Target, a methyltransferase domain-containing protein from Suessiales: MLPRRLVLCGRTREYRRAAAELPLKLGSRVLEVGCHEGLTTALLSERFGPAHVLGVDRSAAAVSAARTRFPGLSFDVLDVNMPGGIQSRLQALSLLCRGPGPETEDNGFRACFLDLGGDAKLSAVLQAVAELRQLPGLELLVVKSEALLRLRRDSALVASSFSTAPSTKSQTRPMLREQLLVRTQIRWSAAHEVVE

Starting nanobody binder, numbered sequentially along its chain: QVQLQESGGGLVQPGGSLRLSCAASGRLFRVLGSSWFRQAPGKEREFVATAYVRTGATFYADSVQGRFTVSRDNAKNTVYLQMNSLKPEDTAVYYCAIMDVLPDGRFKEYWGQGTQVTVSS

Modelled complex:
């Protein structure tokens, strides 16, 4: 299983900049969940080709608007948080969106961009992240969520080298408080804000 | 202020040809694509053709596929619609639209004033 990279963006500008600029293998199939009226899906399609990009949204009206605004690009109605999960539907949709030519074993979405909207509850965002991280072959998940970004910013990471042998200095009180902190599994790389 | 101006419309007999142009004035930052729409009297505006800048991909409404060709002159930010084998059903006001991507990542859609195409014997 490839380590999954999770990239967090707070605002639309950073999210769309990630769509335009983050390093991804050319020819990757890309999913946008929460495509709204299709603007970011169009940027992704410009970069990766219309046949390699699918935008989905739970709103049929948003999908209809996206199809009207961006003729020839691929959009479909899907609620990422639907009961029963989405993996079989997305696998089928991934096959329909592949480009022409011989198909190899690598026919899933390699990257996903998630934007449930600025007022989305953190619980809905986390549910979607959990579902999307289970997609086979996914290497990158880019998430636009101010709520999730705030959670990360307000979090502390307790170092894995937390000492079991106390030093001779006055560290009893701070060390006891640090021992009570919940260690997160979220890590950020300098290049890609990697979360495993 | 970006302004779009269509030209090349007019009266033509069935089977004839016209070439529409749409020229942009003002500052555009990064044009994603250009589209043609049309509106016949008493009908809703409908899609005709789109050209995307970076991929060069073009898409057409079924009703015009094979008869119309959309193209762009990217240096001039001008989009063209070559209309061949015109039919009376093609009679409409033709509008161009351009989607520009602003430096801050926002999108801005610009529309022209329209040019009349009339196909009549």
């Amino acid at each position: 299983m490839l380590p999954r990279r999770l990239v967090l963006c707070g605002r639309t500008r950073e999210y769309r900049r990630a769509a335009a600029e983050l390093p991804l293998k050319l020819g990757s199939r890309v999913l946008e969940v929460g495509c709204h009226e299709g603007l970011t899906t169009a940027l992704l399609s410009e970069r990766f080709g219309p046949a390699h990009v699918l935008g989905v949204d739970r709103s049929a009206a948003a999908v209809s608007a996206a199809r009207t605004r961006f003729p020839g690009l691929s959009f479909d109605v899907l609620d990422v948080n639907m009961p029963g999960g989405i993996q079989s539907r997305l696998q089928a949709l991934s096959l329909l969106c592949r480009g022409p030519g011989p198909e190899t074993e690598d026919n899933g979405f390699r990257a996903c961009f998630l934007d449930l909207g600025g007022d989305a509850k953190l619980s809905a965002v986390l549910q979607a992240v959990a579902e999307l991280r289970q997609l086979p072959g996914l290497e990158l998940l880019v998430v636009k969520s101010e709520a999730l970004l705030r959670l990360r910013r307000d979090s502390a990471l307790v170092a894995s080298s937390f000492s079991t042998a106390p030093s001779t200095k006055s560290q009893t009180r701070p060390m006891l408080r640090e021992q009570l902190l919940v260690r997160t599994q979220i890590r950020w790389s300098a290049a890609h804000e990697v979360v495993e | 202020q970006v302004q779009l101006q269509e030209s090349g419309g007019g009266l033509v007999q069935p089977g004839g040809s016209l070439r529409l142009s749409c020229a942009a004035s003002g500052r555009l930052f990064r044009v994603l694509g250009s589209s043609w729409f049309r509106q016949a009297p008493g009908k809703e505006r409908e899609f005709v053709a789109t050209a995307y800048v970076r991929t060069g991909a073009t898409f057409y409404a079924d009703s015009v596929q094979g008869r119309f060709t959309v193209s762009r002159d990217n240096a001039k930010n001008t989009v063209y619609l070559q209309m061949n084998s015109l039919k009376p059903e093609d009679t409409a006001v033709y509008y161009c639209a351009i989607m520009d991507v602003l430096p801050d990542g926002r999108f801005k859609e610009y529309w022209g004033q329209g040019t009349q195409v009339t196909v009549s014997s």

Every structure and outcome here is predicted, and none comes from measurement.

## Candidate 1

Problem: What happens to predicted affinity when Y52R and E109D are introduced into the binder?

Solution: Predicted affinity falls sharply, so the starting sequence remains the working design. Binder Y52, in CDR2, hydrogen-bonds to the target's P71 backbone and rests against its L73, while E109 in CDR3 only grazes target R69. The candidate cannot be placed reliably on the target. Losing the tyrosine is the likelier cause, though the edits are not separated.

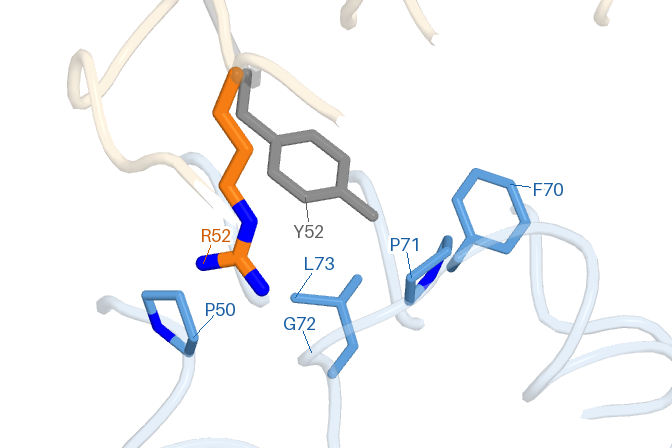
Y52R, overlaid on the earlier pose near target P71 and L73, with the old side chain gray, the new one orange and target residues blue. Throughout, dashed lines are the polar contacts of just the one model drawn; the text counts only contacts that most of the models share.

## Candidate 2

Problem: Do A57S and R106E make the modelled binder bind better?

Solution: Yes, predicted binding goes up greatly, and both edits enter the working design. In CDR2, S57 brushes target P50, where alanine had no lasting contact. In CDR3, position 106 only skims target R16 before and after, while binder V101 gains contact with target L43. Replacing a positive charge with a negative one near an arginine plausibly helps, but these light contacts do not fully explain the gain.

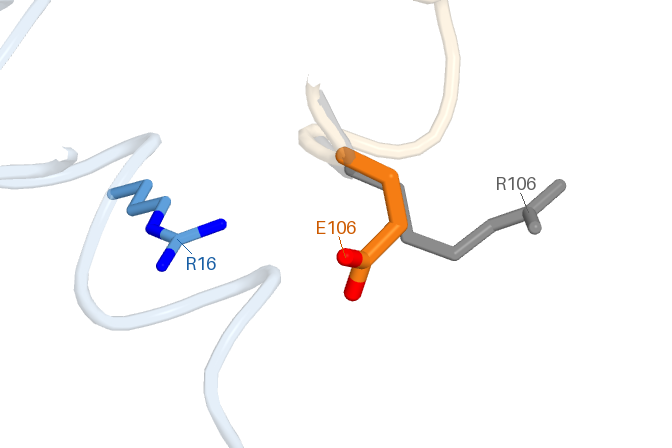
Binder edit R106E beside target R16.

## Candidate 3

Problem: Do R30N and M99N hurt or help predicted binding?

Solution: They hurt badly and are dropped. R30 in CDR1 forms a salt bridge with target E46, whereas the short, neutral N30 has no stable partner. In CDR3, N99 hydrogen-bonds to target R69 but gives up methionine's packing against target R69 and F70. New contacts elsewhere with target L43 and E46 apparently cannot compensate.

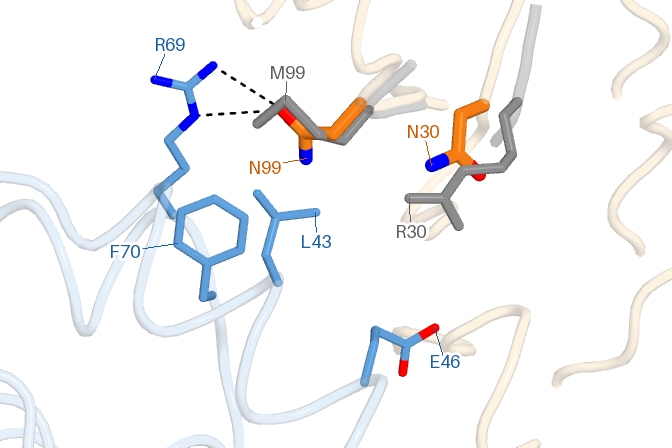
Binder edits R30N and M99N with target L43, E46, R69 and F70.

## Candidate 4

Problem: Do R30H and K108Y compromise binding in the prediction?

Solution: Yes, predicted binding is compromised, and neither is kept. Binder H30 touches and hydrogen-bonds to target E46, but the salt bridge is gone. Position 108 in CDR3 makes no consistent contact as either residue. The lost charge pairing is a reasonable suspect, although packing around target R69 and F70 also shifts.

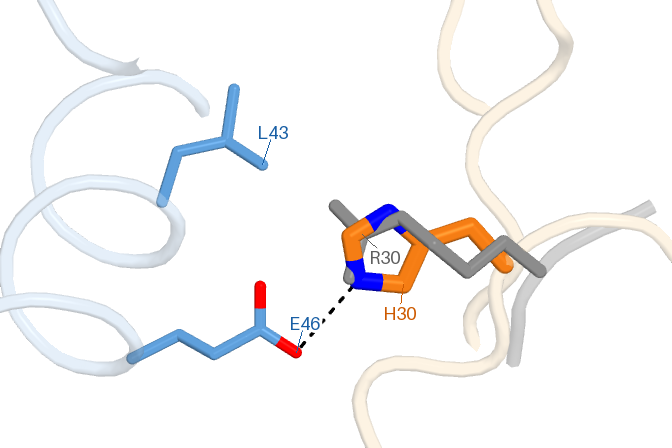
Binder edit R30H near target L43 and E46.

## Candidate 5

Problem: Do L32A and V101I favor or disfavor modelled binding?

Solution: They strongly disfavor it and are discarded. In the working design, L32 of CDR1 lies against target E46 and F70, and V101 of CDR3 against target L43. No dependable complex emerges after the edits. Alanine may leave a hollow, or the larger isoleucine may crowd its neighbors.

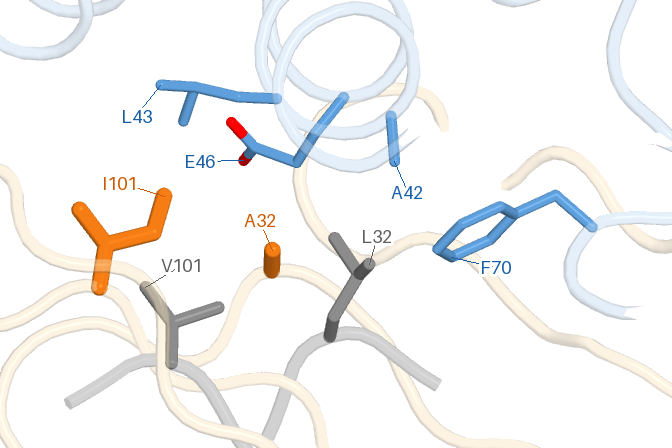
Binder edits L32A and V101I with target A42, L43, E46 and F70.

## Candidate 6

Problem: Is the L32F variant predicted to be a stronger binder?

Solution: Yes, it is predicted to be stronger, and it becomes the working design. Binder F32 keeps leucine's contacts with target E46 and F70 and also reaches target A42. The broad aromatic ring probably fills this space more completely. Meanwhile, binder F107 trades contact with target R16 for target F70, and binder V101 leaves target L43.

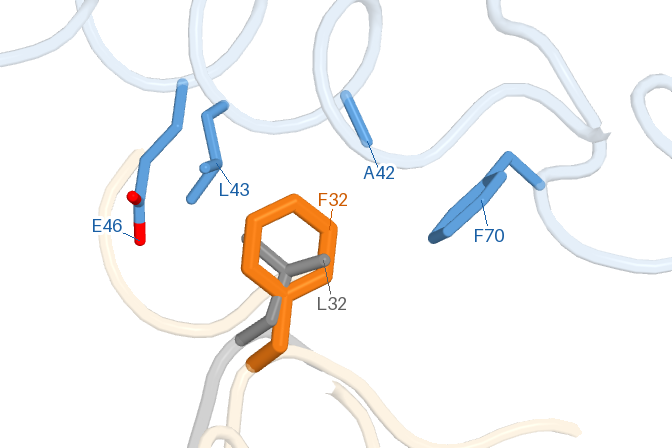
Binder edit L32F among target A42, L43, E46 and F70.

## Candidate 7

Problem: What happens to computed affinity with Y52L and E106K?

Solution: Computed affinity falls steeply, and the working design stands. The candidate's position on the target is uncertain, but both edits threaten existing contacts. Leucine lacks the hydroxyl that binder Y52 can offer the target's P71 backbone. Binder E106 by now forms a salt bridge with target R16, which lysine would be expected to repel.

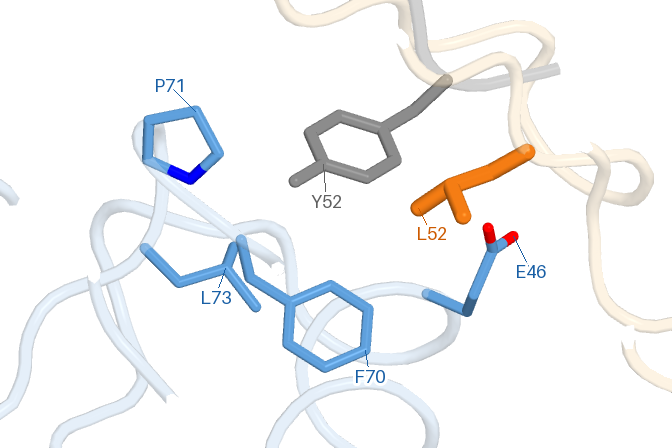
Binder edit Y52L near target E46, F70, P71 and L73.

## Candidate 8

Problem: Do Y52T and F59W improve predicted binding?

Solution: No, predicted binding is far worse, and both are left behind. In CDR2, Y52 engages target P71 and L73, and F59 covers target P50 and G72. With no trustworthy structure for the candidate, the reasons are guesses: threonine may be too short to reach the target loop, and tryptophan too bulky beside it.

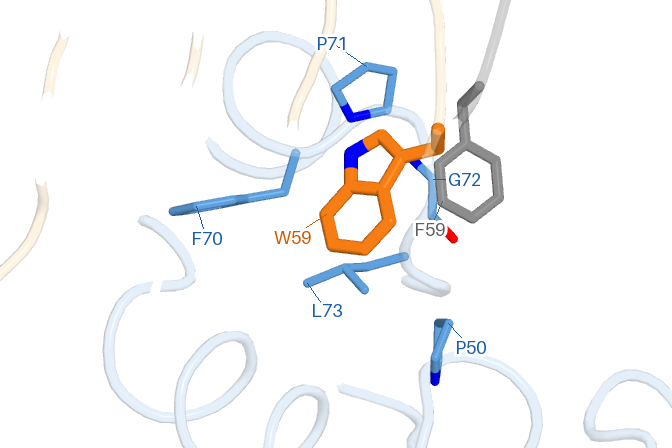
Binder edit F59W with target P50 and the F70 to L73 loop.

## Candidate 9

Problem: Do Y52R and F107Y help or hurt modelled binding?

Solution: They hurt severely and are not adopted. No clear binding arrangement is found. Besides removing binder Y52 again, the candidate adds a polar hydroxyl to F107, the CDR3 ring lying against hydrophobic target L39, L43 and F70. Burying that hydroxyl could be costly, but Y52R might account for the whole decline.

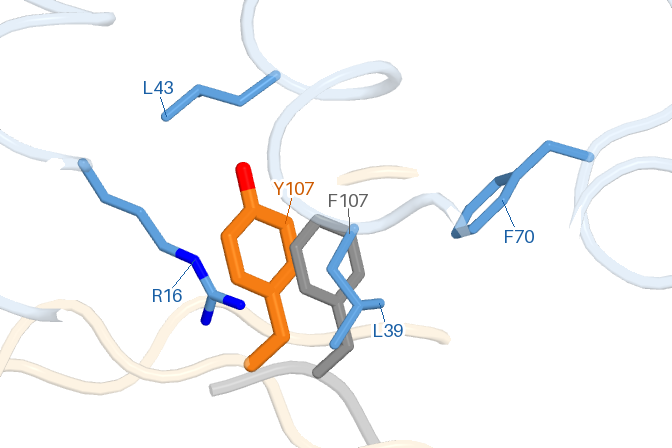
Binder edit F107Y among target R16, L39, L43 and F70.

## Candidate 10

Problem: Does D104W compromise predicted binding?

Solution: No, predicted binding is about the same, though the edit is not carried forward. Tryptophan at this CDR3 position leans on target R13, which aspartate hardly reached. Binder R54 gains a salt bridge to target E46, while binder E106 loses its bridge to target R16. The gains and loss may cancel.

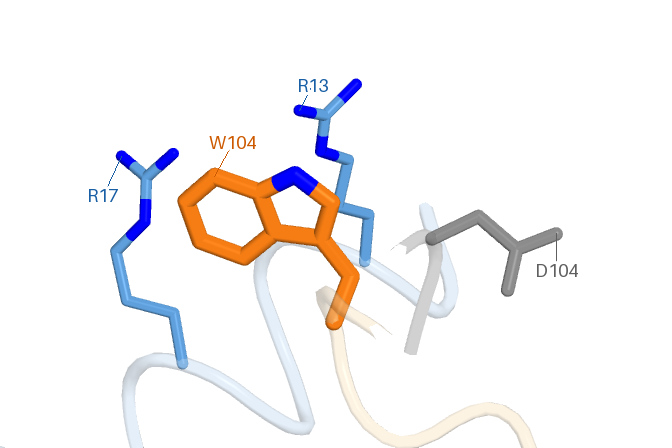
D104W near target R13 and R17, with the old binder overlaid on the new pose.

## Candidate 11

Problem: Do S57R and P103L favor or disfavor computed binding?

Solution: They disfavor it, so the working design is unchanged. Binder R57 presses on target P50, which serine only brushed, but binder F59 loses that proline and binder T55 loses target E46. In CDR3, L103 gives up a faint contact with target R13. Arginine may displace its neighbors, or removing the binder's proline may loosen CDR3.

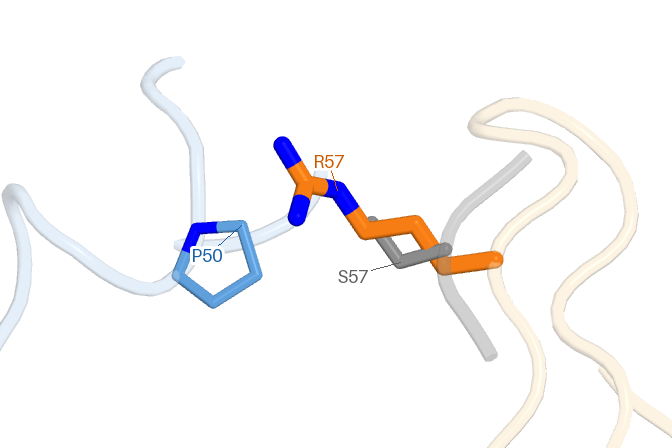
Binder edit S57R beside target P50.

## Candidate 12

Problem: Is the variant with R30H and G105V expected to bind more strongly?

Solution: No, it is a weaker predicted binder and is set aside. Histidine again reduces the salt bridge with target E46 to a hydrogen bond. In CDR3, V105 touches target R16 and L43 but loses glycine's backbone hydrogen bond to that arginine. The added packing apparently does not repay these polar losses.

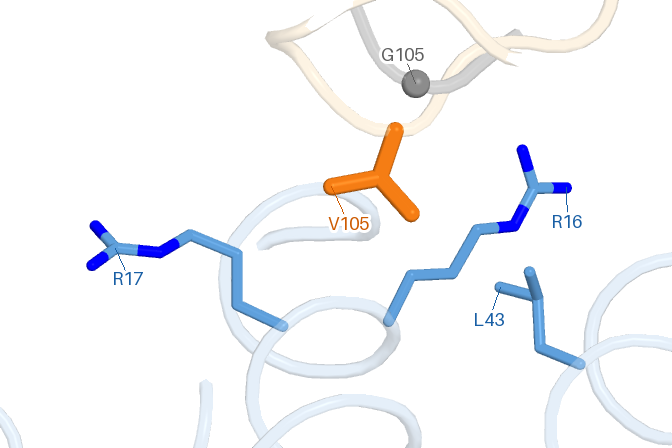
Binder edit G105V with target R16, R17 and L43.

## Candidate 13

Problem: What happens to predicted affinity when F59L and P103V are introduced?

Solution: Predicted affinity falls a long way, and neither edit stays. Binder F59 spans target P50 and G72, whereas the smaller leucine contacts target P71 and G72. Binder V103 loses proline's slight touch on target R13. Either the ring's reach or the proline's stiffness may matter, but such modest contact changes leave the size of the drop unexplained.

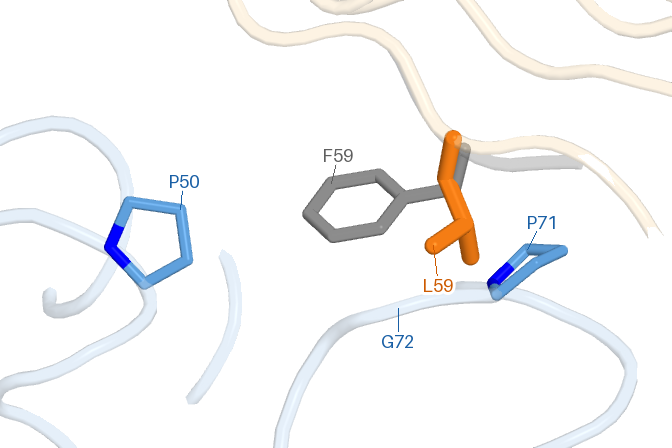
Binder edit F59L near target P50, P71 and G72.

## Candidate 14

Problem: Do F32L and Y52W make the modelled binder bind better?

Solution: No, modelled binding is much worse, and both are dropped. F32L undoes an earlier improvement, and here the leucine contacts target L43 instead of F70. Binder W52 still meets target L73 but loses the hydrogen bond to target P71, suggesting that an aromatic ring alone may not suffice. A new salt bridge from binder E109 to target R69 does not rescue the pair.

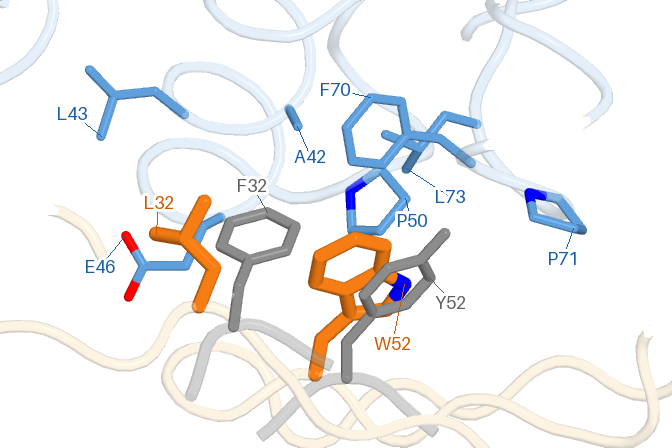
Binder edits F32L and Y52W with target A42, L43, E46, F70, P71 and L73.

## Candidate 15

Problem: Do Y52M and S57F hurt or help computed binding?

Solution: They hurt greatly and are discarded. The candidate has no convincing placement on the target. Methionine cannot reproduce binder Y52's hydrogen bond to target P71, and phenylalanine adds bulk where binder S57 just reaches target P50. Either could unsettle CDR2.

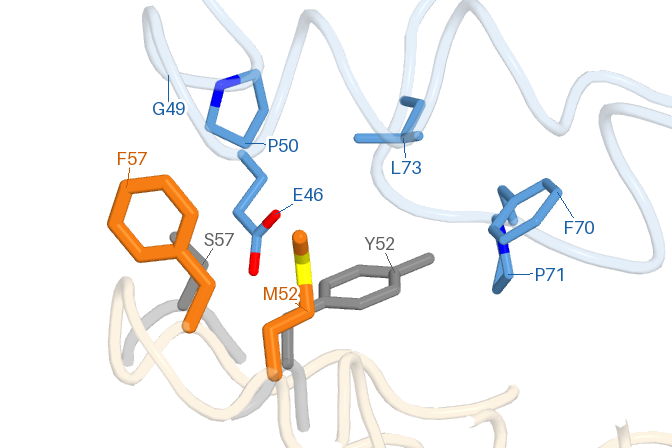
Binder edits Y52M and S57F near target E46, P50, P71 and L73.

## Candidate 16

Problem: Do M99Q and E109D compromise predicted binding?

Solution: They do not; they strengthen predicted binding and join the working design. Binder Q99 keeps methionine's contact with target F70 and hydrogen-bonds to the target's R69 backbone. Binder D109 forms a salt bridge with that arginine, where glutamate had no lasting contact, and binder F107 adds a backbone hydrogen bond to it. This polar network probably underlies the gain, though neither edit is tested alone.

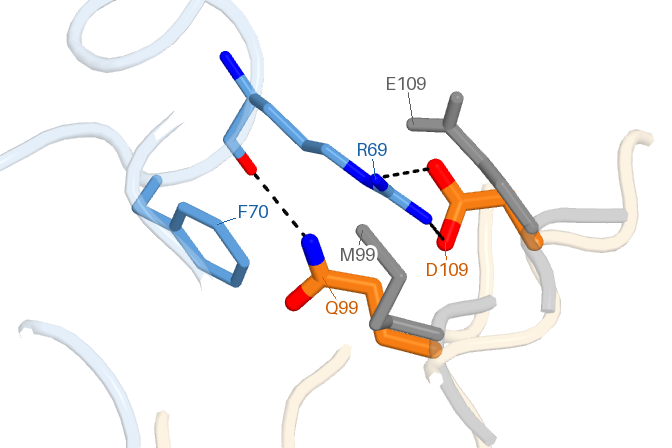
Binder edits M99Q and E109D with target R69 and F70.

## Candidate 17

Problem: Does G105Y favor or disfavor modelled binding?

Solution: It does neither appreciably, and glycine stays. Binder Y105 preserves the backbone hydrogen bond to target R16, lies against target R16, R17, A20 and L43, and hydrogen-bonds to target E21. The contacts do not explain why this broader interface brings no predicted benefit.

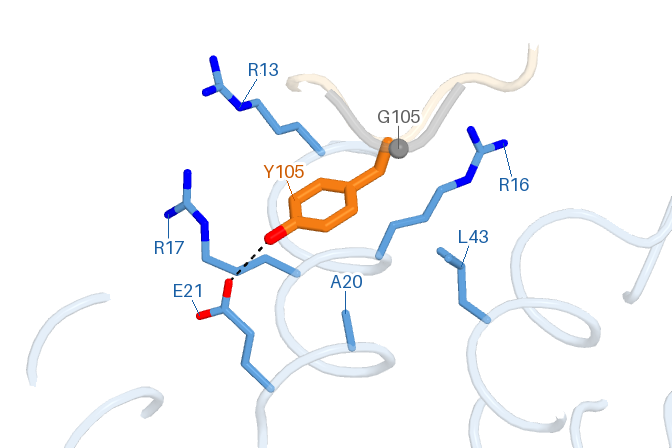
Binder edit G105Y among target R16, R17, A20, E21 and L43.

## Candidate 18

Problem: Is the variant with F59T and F107V a stronger predicted binder?

Solution: No, it is predicted to be far weaker and is not kept. Binder T59 contacts target P71 and G72 but misses P50. Binder V107 retains target L39 and the backbone bond to target R69, yet loses target L43 and F70. Shrinking both rings likely leaves hydrophobic surface poorly covered, even though binder F32 now reaches target L43.

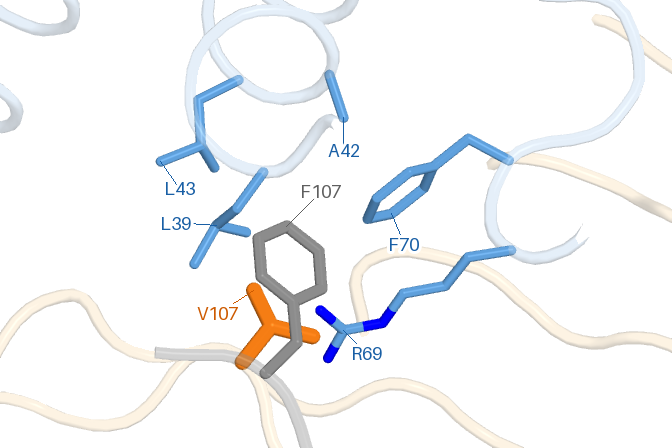
Binder edit F107V with target L39, A42, L43, R69 and F70.

## What this target wants

The best design is candidate 16, which carries L32F, A57S, M99Q, R106E and E109D. It has a confidently modelled interface and is predicted to bind far better than the start.

Final sequence: QVQLQESGGGLVQPGGSLRLSCAASGRLFRVFGSSWFRQAPGKEREFVATAYVRTGSTFYADSVQGRFTVSRDNAKNTVYLQMNSLKPEDTAVYYCAIQDVLPDGEFKDYWGQGTQVTVSS

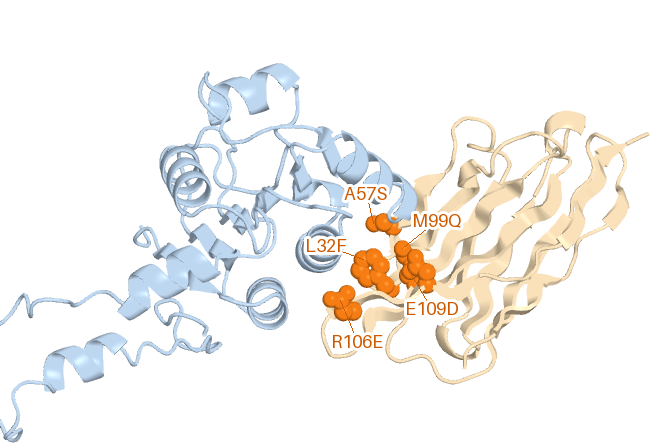
The final complex, with the target pale blue, the binder pale orange and side chains that differ from the start as orange spheres.

The predictions favor aromatic side chains around the target's F70 to L73 loop and the nearby helix. Binder F32 covers target A42, E46 and F70, while binder F107 covers target L39, L43 and F70. Binder Y52 bonds to the target's P71 backbone, with binder F47 and T50 against the same proline, and binder F59 spans target P50 and G72.

They also favor complementary polar partners: binder R30 for target E46, binder E106 and the G105 backbone for target R16, and binder Q99 and D109 for target R69. At position 99, glutamine seems long enough to hydrogen-bond while still reaching target F70.

The predictions argue against replacing binder Y52, removing the charge of binder R30, or shrinking binder positions 32, 59 and 107, although most of that evidence comes from paired edits. Large rings at binder positions 104 and 105 add contacts without improving predicted affinity.